# Shaping a nanobody against a PqqD family protein

The target was a PqqD family protein from Paraglaciecola, or possibly one domain of it. The site combined a face of β-strands, bearing aromatic, aliphatic and polar side chains, with a largely hydrophobic surface on the neighbouring helices.

Target sequence: MQLVLKEGLLIQKVVDELVILEPQSGDYFTLNNMGALMLEKLQAGQSHQQIATHISAEYAVDTAVVEQDLNALLTQLAQVGLAK

Starting nanobody (VHH) sequence: DVQLVESGGGLVQPGGSLRLSCAASGFTSSINFMGWFRQAPGKEREFIGGIILEIDEPYYAVSVKGRFTISRDNSKNTLYLQMNSLRPEDTAVYYCAAFARSGRGSLSSERYWGQGTLVTVSS

Computed backbone of the complex, before any changes:
């Protein structure tokens, strides 16, 4: 399922994390440094495999672990209503 | 435990001003955002504005932009809401909130709420 973020979100980078605020509900979320990096690469159009390869090489983490984290992030975004 | 205590609510005439305070205790480095919400009778809770603590950057809802100002005193761990040009529509219970990373997974959303302070705008 392709990631499409909800419109109207306030997204701010703070050091290496992202803060996401939904102004209508006041719901507030934080993406840690890895989640922020994955989201930025997804929005830049990178495939899951490209993201997993880049992060695995740079952070010495198995590509399978990165793929699992990426899928978990996408699931969480959909579950909390930040993604369509 | 994070504790938030609002104060400064009361009765004020239309056009008047009021300053709310939120004293925070039990803070940890995991708290990264503080904000103000309000709930009028029979309505859903409404976001007013807040501050990302690390960069001290305030954000405001459109309904209050230009009339309300959010600030804080780092030395006292206190968040303020300055409300000017008050209208009867601003009558509500005002809540302070703090938001934290959970430390679990890539996405987190943990919240703490104060007890609320009543603001009544009426002649």
């Amino acid at each position: 399922m392709q990631l499409v973020l909800k419109e109207g979100l306030l997204i701010q980078k703070v050091v290496d994390e992202l803060v996401i605020l939904e102004p209508q509900s006041g719901d507030y979320f934080t993406l840690n440094n890895m989640g922020a990096l994955m989201l930025e690469k997804l929005q830049a159009g990178q495939s899951h495999q490209q993201i997993a390869t880049h992060i695995s090489a740079e952070y010495a983490v198995d590509t399978a672990v990165v793929e699992q984290d990426l899928n978990a992030l996408l699931t969480q975004l959909a579950q909390v209503g930040l993604a369509k | 435990d994070v504790q938030l205590v609002e104060s400064g609510g009361g009765l004020v005439q239309p056009g008047g001003s009021l300053r709310l305070s939120c004293a925070a205790s039990g803070f940890t480095s995991s708290i990264n955002f503080m904000g103000w919400f309000r709930q009028a009778p029979g309505k859903e809770r409404e976001f007013i504005g807040g501050i990302i603590l690390e960069i001290d950057e305030p954000y405001y809802a459109v309904s209050v932009k230009g009339r309300f100002t959010i600030s804080r005193d780092n030395s006292k761990n206190t968040l303020y809401l300055q409300m000017n040009s008050l209208r009867p529509e601003d009558t509500a219970v005002y809540y302070c909130a703090a938001f934290a990373r959970s430390g679990r997974g890539s996405l987190s959303s943990e919240r703490y709420w104060g007890q609320g302070t009543l603001v009544t705008v009426s002649s």

Residues are numbered sequentially along each chain, without an antibody numbering scheme. All structures and effects described here are predictions from a model, and none was tested in an experiment. Each design was made from, and compared with, the best one so far, called the working design.

## The CDR2 margin and the helical surface

The first mutation, E57T, replaced a CDR2 glutamate that had no consistent contact with the target. The modelled interface was essentially unchanged, and the starting sequence remained the working design. Thr57 also stayed clear of the target, which probably explains why losing the charge mattered so little.

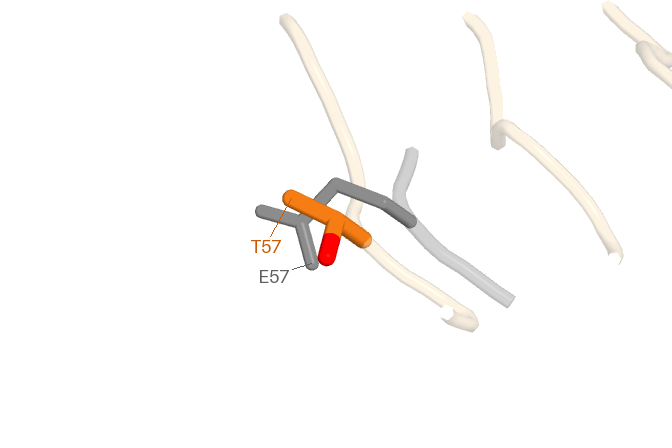
E57T, with the old side chain in gray and the new in orange; target residues, blue in the close-ups, are too distant to appear here. These views use one predicted model apiece and draw its polar contacts as dashes; the text follows the consensus of the predictions, so the two can differ.

S106M altered a CDR3 serine whose backbone hydrogen-bonded to that of target Asn32. The mutation was expected to enhance affinity greatly and entered the working design. Met106 kept the bond and packed against target Asn32, Met34, Gly35, Met38, Asp69 and Leu73. Its long, flexible, nonpolar side chain probably covered helical surface that serine could not reach.

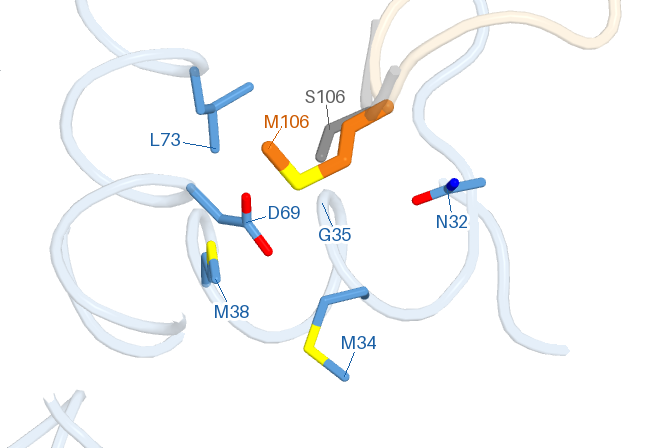
S106M beside target Asn32, Met34, Gly35, Met38, Asp69 and Leu73.

## The strand face around target Tyr28

In CDR1, N32Y replaced the binder's own Asn32, which lay against target Tyr28 and hydrogen-bonded to target Thr30. This design came out behind in the prediction and was dropped. Tyr32 touched both residues but hydrogen-bonded to target Glu17 instead, while binder Arg101 lost contact with Thr30. The larger ring may have fitted poorly among the neighbours it had in this design.

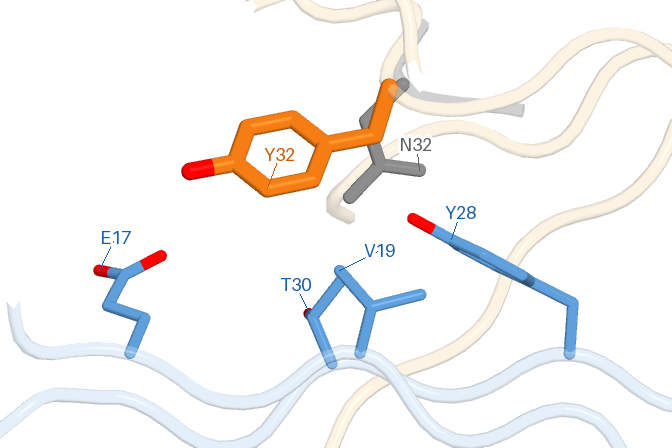
N32Y with target Glu17, Val19, Tyr28 and Thr30.

F99Y/R104S changed two CDR3 residues: Phe99 rested on target Asp27 and Tyr28, whereas Arg104 had no lasting target contact. The modelled interface improved, and both mutations were carried forward. Tyr99 preserved the packing and added hydrogen bonds to the backbone of target Gly26 and Tyr28, while Ser104 remained out of contact. The new hydroxyl is a plausible explanation, although neither mutation was tried alone.

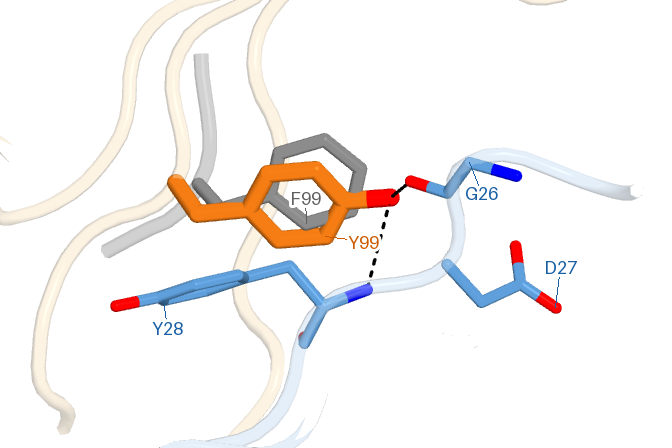
F99Y next to target Gly26, Asp27 and Tyr28.

N32Y/F33A/L107I involved both parts of the site. Binder Asn32 contacted target Tyr28 and Thr30, binder Phe33 lay on target Leu21 and Tyr28, and Leu107 of CDR3 met target Phe29, Leu31, Gln76 and Leu77. The combination was predicted to stabilize the complex and became the working design.

Tyr32 now packed against target Val19 and the stretch from Tyr28 to Thr30, hydrogen-bonding to the backbone of that stretch. Ala33 still touched target Tyr28, and Ile107 added target Leu73. Since N32Y alone had fallen behind, removing the adjacent phenylalanine may have made room for the tyrosine, though that link was not isolated.

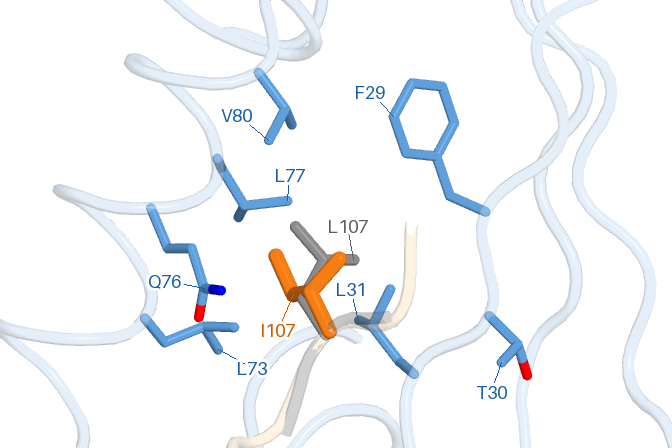
L107I among target Phe29, Leu31, Leu73, Gln76 and Leu77.

I52Y put an aromatic ring in CDR2, where Ile52 touched target Gln12 and Val19. It was expected to reduce affinity and was not kept. Tyr52 contacted target Val14 and Val19, but binder Tyr32 lost Val19 and its bonds to the backbone of target Phe29 and Thr30. The two rings probably competed for space.

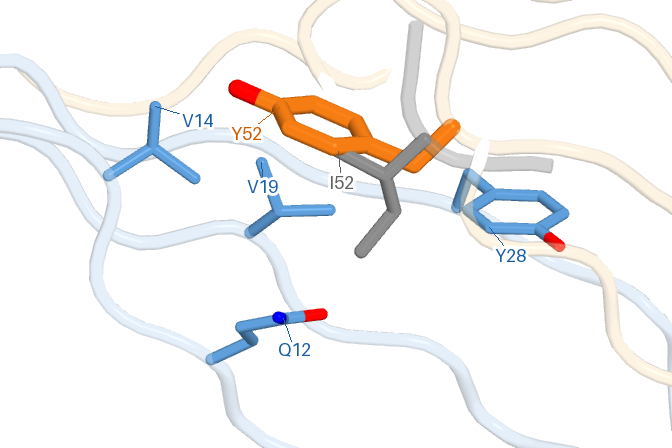
I52Y with target Gln12, Val14, Val19 and Tyr28.

I52F/R101T/S108W replaced the same isoleucine along with Arg101, which formed a salt bridge with target Glu17, and Ser108, which paired backbone to backbone with target Thr30. The modelled interface deteriorated sharply, so the working design stood. Phe52 lay against target Val19, Ile20, Leu21 and Tyr28, and Thr101 only grazed Thr30. Trp108 kept the backbone bond and added packing on target Thr30 and Asn32. Binder Tyr32 suffered the same losses as with I52Y, so crowding and the missing salt bridge may both have contributed.

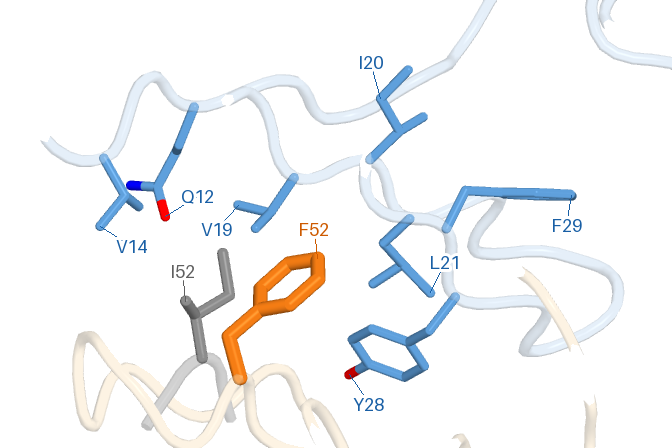
I52F near target Gln12, Val19, Ile20, Leu21 and Tyr28.

## CDR1 and CDR3 along the strand and helices

Y32L/M106L placed leucine at two positions. Tyr32 had been bonded to the target strand from Tyr28 to Thr30, and Met106 packed against target Asn32, Gly35, Asp69 and Leu73. The pair was predicted to destabilize the complex and was set aside. Leu106 retained the backbone bond and broad contact with the helices, whereas Leu32 touched only target Tyr28 and Thr30, without hydrogen bonds. This suggested position 32 as the likelier cause.

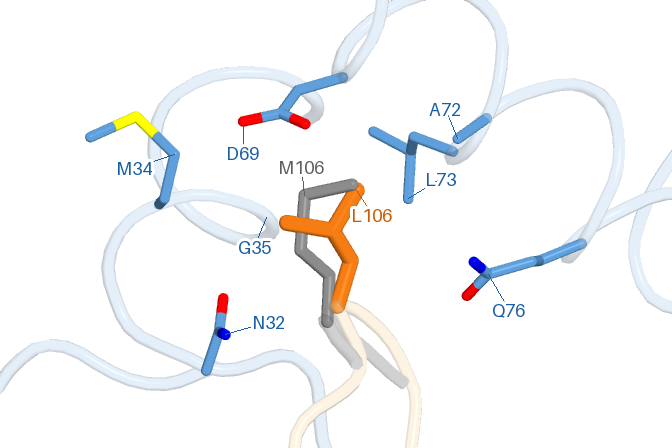
M106L beside target Asn32, Met34, Gly35, Asp69, Ala72 and Leu73.

Y32N restored the original asparagine in place of the tyrosine that spanned target Val19 and Tyr28 to Thr30. It came out behind in the prediction, and tyrosine stayed. The asparagine offered only a hydrogen bond to target Thr30. Tyrosine was therefore favored here, although the earlier comparison had favored asparagine: the value of a side chain depended on the rest of the binder.

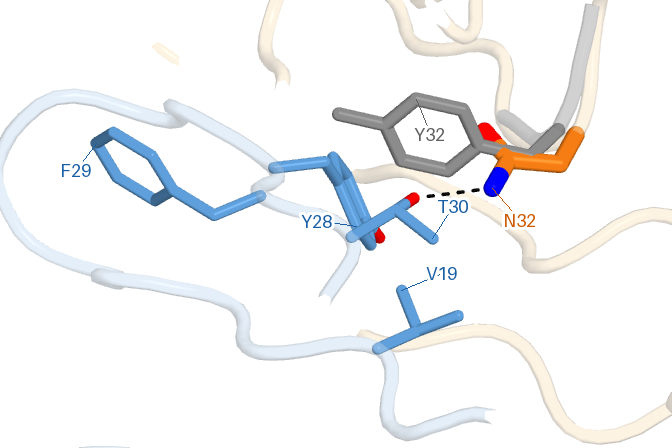
Y32N with target Val19, Tyr28, Phe29 and Thr30.

R111Q neutralized a CDR3 arginine that formed a salt bridge with target Asp27. Predicted affinity was about the same, and the working design kept arginine. Gln111 merely brushed target Gly26 and Asp27. The bridge apparently contributed little, as often happens when water can solvate both charges.

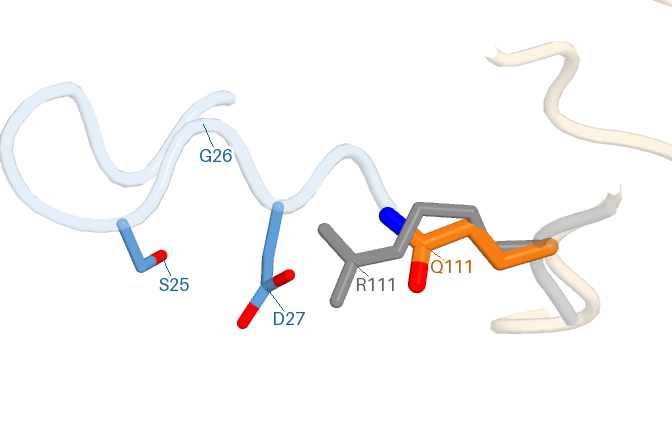
R111Q near target Ser25, Gly26 and Asp27.

Y32S/Y99D/I107L exchanged the two binder tyrosines that contacted target Tyr28 and nearby backbone, plus the isoleucine lying between target Phe29 and the helical surface. The design was expected to reduce affinity and was discarded. Ser32 only hydrogen-bonded to target Thr30, Asp99 touched target Tyr28 without bonding to Gly26, and Leu107 traded target Leu73 for Leu82. Lost aromatic packing was a likely cost, and a carboxylate near target Asp27 may have added repulsion.

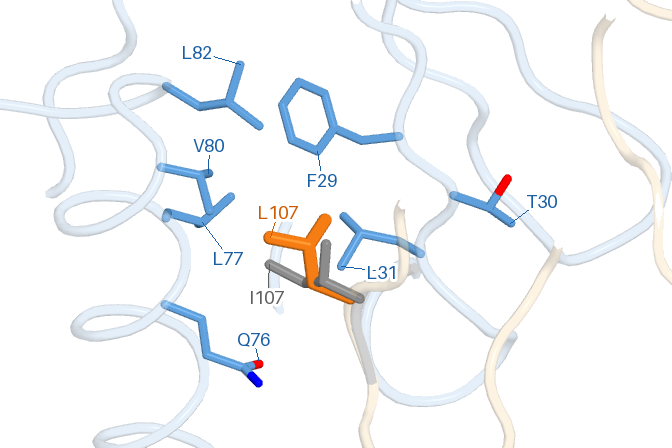
I107L among target Phe29, Leu31, Gln76, Leu77 and Leu82.

R101L/M106H/I107N changed the arginine paired with target Glu17 and the two nonpolar residues that shared target Leu73. The modelled interface deteriorated, and none of these mutations was retained. Leu101 rested on target Thr30, His106 scarcely reached target Thr30 and Leu31, and Asn107 contacted target Leu31 and Gln76, bonding to the latter's backbone. Polar side chains probably suited the hydrophobic patch poorly, though the salt bridge disappeared at the same time.

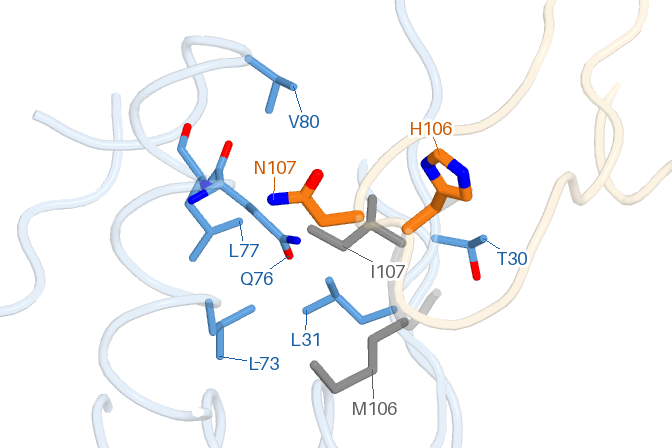
M106H/I107N, with the old binder laid onto the new pose, near target Thr30, Leu31, Leu73 and Gln76.

## CDR2 and its neighbouring loops

I51K introduced a charge at a CDR2 position whose backbone hydrogen-bonded to target Tyr28. It came out level in the prediction and was not adopted. Lys51 made only glancing contact with Tyr28, suggesting that neither the isoleucine side chain nor that bond was decisive.

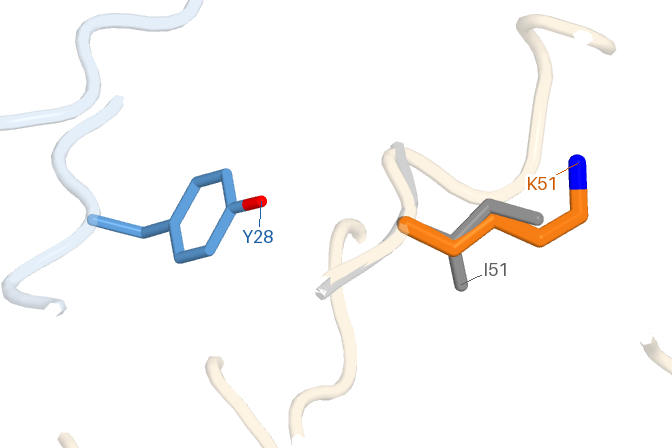
I51K beside target Tyr28.

Y32L/E54R/M106G touched every CDR: Tyr32 lay along the target strand, Glu54 against target Val14, and Met106 on the helices. The design was predicted to destabilize the complex and went no further. Leu32 preserved the packing partners of tyrosine but none of its hydrogen bonds, and Arg54 reached target Val14 and Val15. Gly106 gave up both the helical packing and the backbone bond to target Asn32. The losses at binder positions 32 and 106 offer a sufficient likely explanation, leaving the effect of the charge reversal unknown.

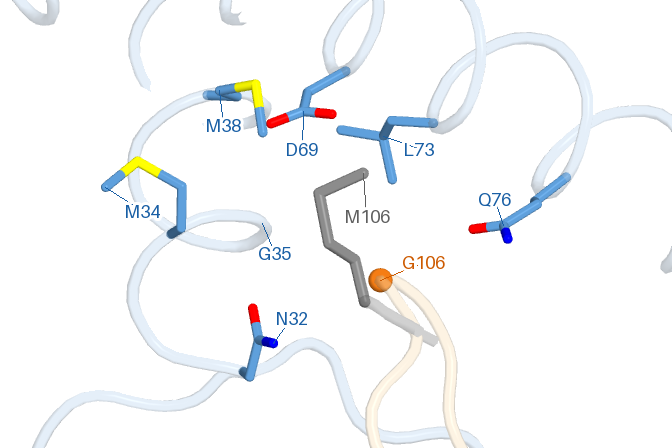
M106G with target Asn32, Met34, Gly35, Asp69 and Leu73.

Y32N/M106L again replaced the tyrosine on target Tyr28 to Thr30 and the methionine on the helices. It came out behind in the prediction, leaving the working design in place. Binder Asn32 held only a hydrogen bond to target Thr30, while Leu106 packed against target Met34, Gly35, Asp69 and Leu73. Because Y32N had been unfavorable by itself, it could account for this result.

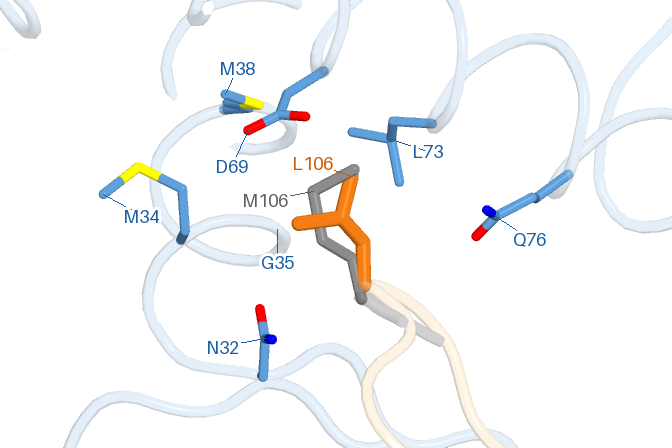
M106L near target Asn32, Met34, Gly35, Asp69 and Leu73.

In Y59L/S108T/S109G, the outgoing Tyr59 of CDR2 covered target Leu10, Leu21 and Pro23, Ser108 paired with the backbone of target Thr30, and Ser109 touched target Phe29. The mutations were expected to reduce affinity and were dropped. Leu59 no longer reached Pro23, Thr108 kept the backbone bond, and Gly109 made little contact. Binder Tyr32 also lost its bond to Thr30. Several small losses may have added up.

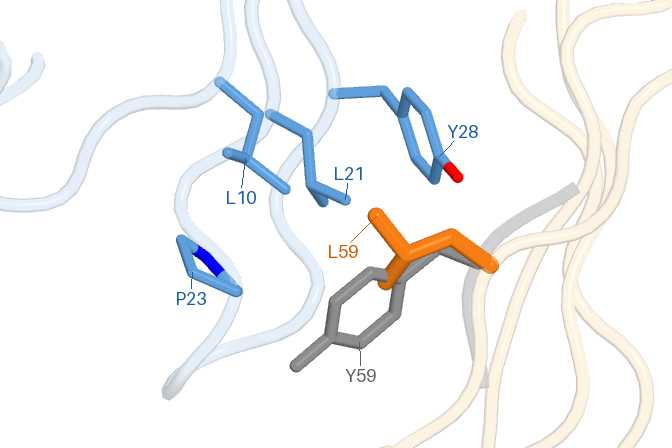
Y59L with target Leu10, Leu21, Pro23 and Tyr28.

## The patch around target Leu73

M106L alone changed the methionine lying against target Asn32, Gly35, Asp69 and Leu73. Predicted affinity hardly moved, and methionine was retained. Leu106 kept the backbone bond and covered a similar surface, including target Met34. Either sizeable nonpolar side chain seemed to serve, supporting the view that the two earlier double mutants containing M106L had suffered from losing binder Tyr32.

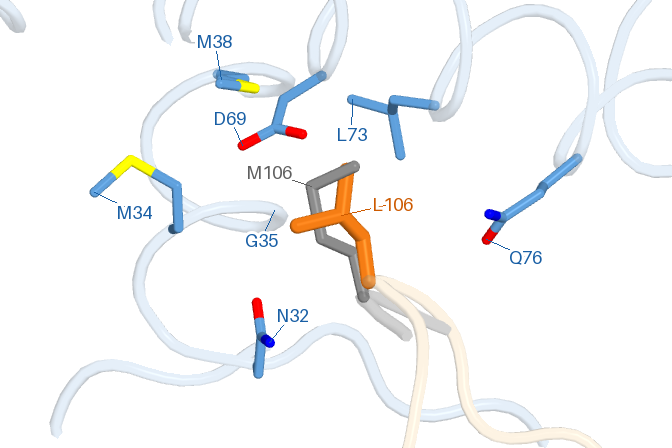
M106L against target Asn32, Met34, Gly35, Met38, Asp69 and Leu73.

Y32A/A33F/I107L replaced the tyrosine bonded to the target strand, the alanine touching target Tyr28, and the isoleucine reaching target Leu73. This design came out far behind in the prediction and was rejected. Ala32 contacted only target Tyr28, Phe33 regained target Leu21, and Leu107 lost Leu73. Framework Phe47 also lost its contact with Tyr28. A ring at binder position 33 apparently could not substitute for the hydrogen-bonding ring at 32.

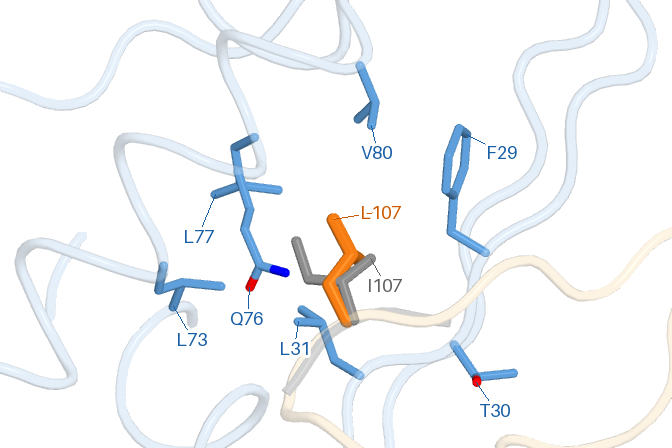
I107L beside target Phe29, Leu31, Leu73, Gln76 and Leu77.

I107V shortened the side chain nestled among target Phe29, Leu31, Leu73, Gln76 and Leu77. The modelled interface was about as favorable as before, and isoleucine stayed. Val107 lost Phe29 and Leu73, but the backbones of binder residues 106 and 107 gained hydrogen bonds to Gln76, and Met106 reached target Ala72. A small adjustment of the loop may have offset the lost packing.

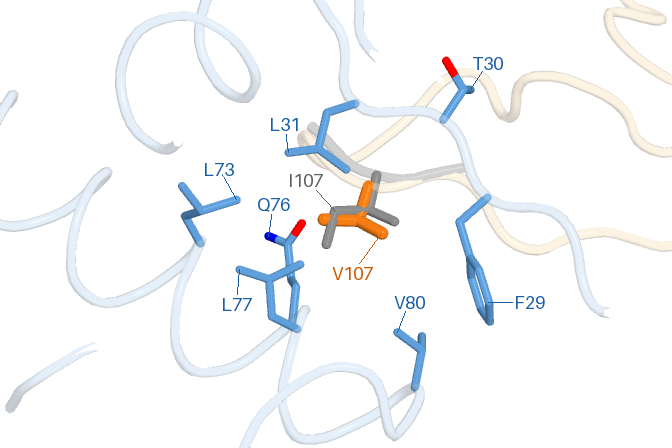
I107V among target Phe29, Leu31, Leu73, Gln76 and Leu77.

## The interface as a whole

The best design overall carried N32Y/F33A/F99Y/R104S/S106M/L107I. It came out far ahead of the starting nanobody in the prediction, and its interface was modelled with confidence.

Final sequence: DVQLVESGGGLVQPGGSLRLSCAASGFTSSIYAMGWFRQAPGKEREFIGGIILEIDEPYYAVSVKGRFTISRDNSKNTLYLQMNSLRPEDTAVYYCAAYARSGSGMISSERYWGQGTLVTVSS

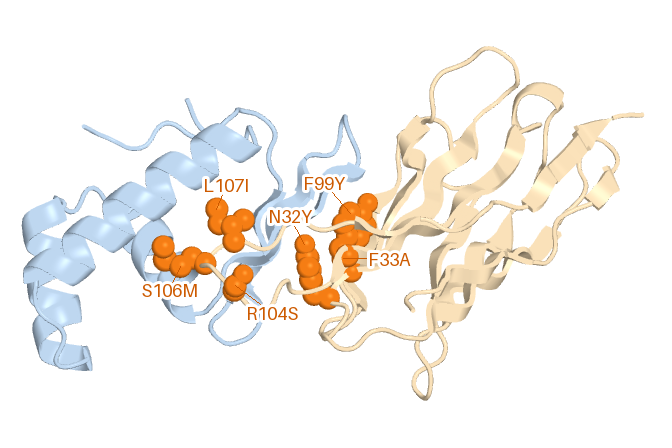
The whole final complex, with the target in pale blue, the binder in pale orange and side chains that differ from the start as orange spheres.

On the target's helical surface, the predictions favored nonpolar CDR3 side chains: methionine or leucine at binder position 106, and isoleucine or valine at 107. Backbone hydrogen bonds from binder residues 106 and 108 tied this loop to target Asn32 and Thr30.

Around target Tyr28, they favored rings that could both pack and hydrogen-bond to the target backbone: binder Tyr32, in a design with a small Ala33 beside it, and probably Tyr99. Isoleucine suited position 52, while binder positions 51, 57 and 111 tolerated the substitutions tried.

The predictions argued against an aromatic ring at binder position 52, tyrosine at 32 in its original surroundings next to Phe33, and removing Tyr32 once it lay along the strand. Very small or polar residues at 106 were also disfavored. Making 107 polar or replacing Tyr59 or Arg101 called for caution, although those mutations were seen only in combination with others.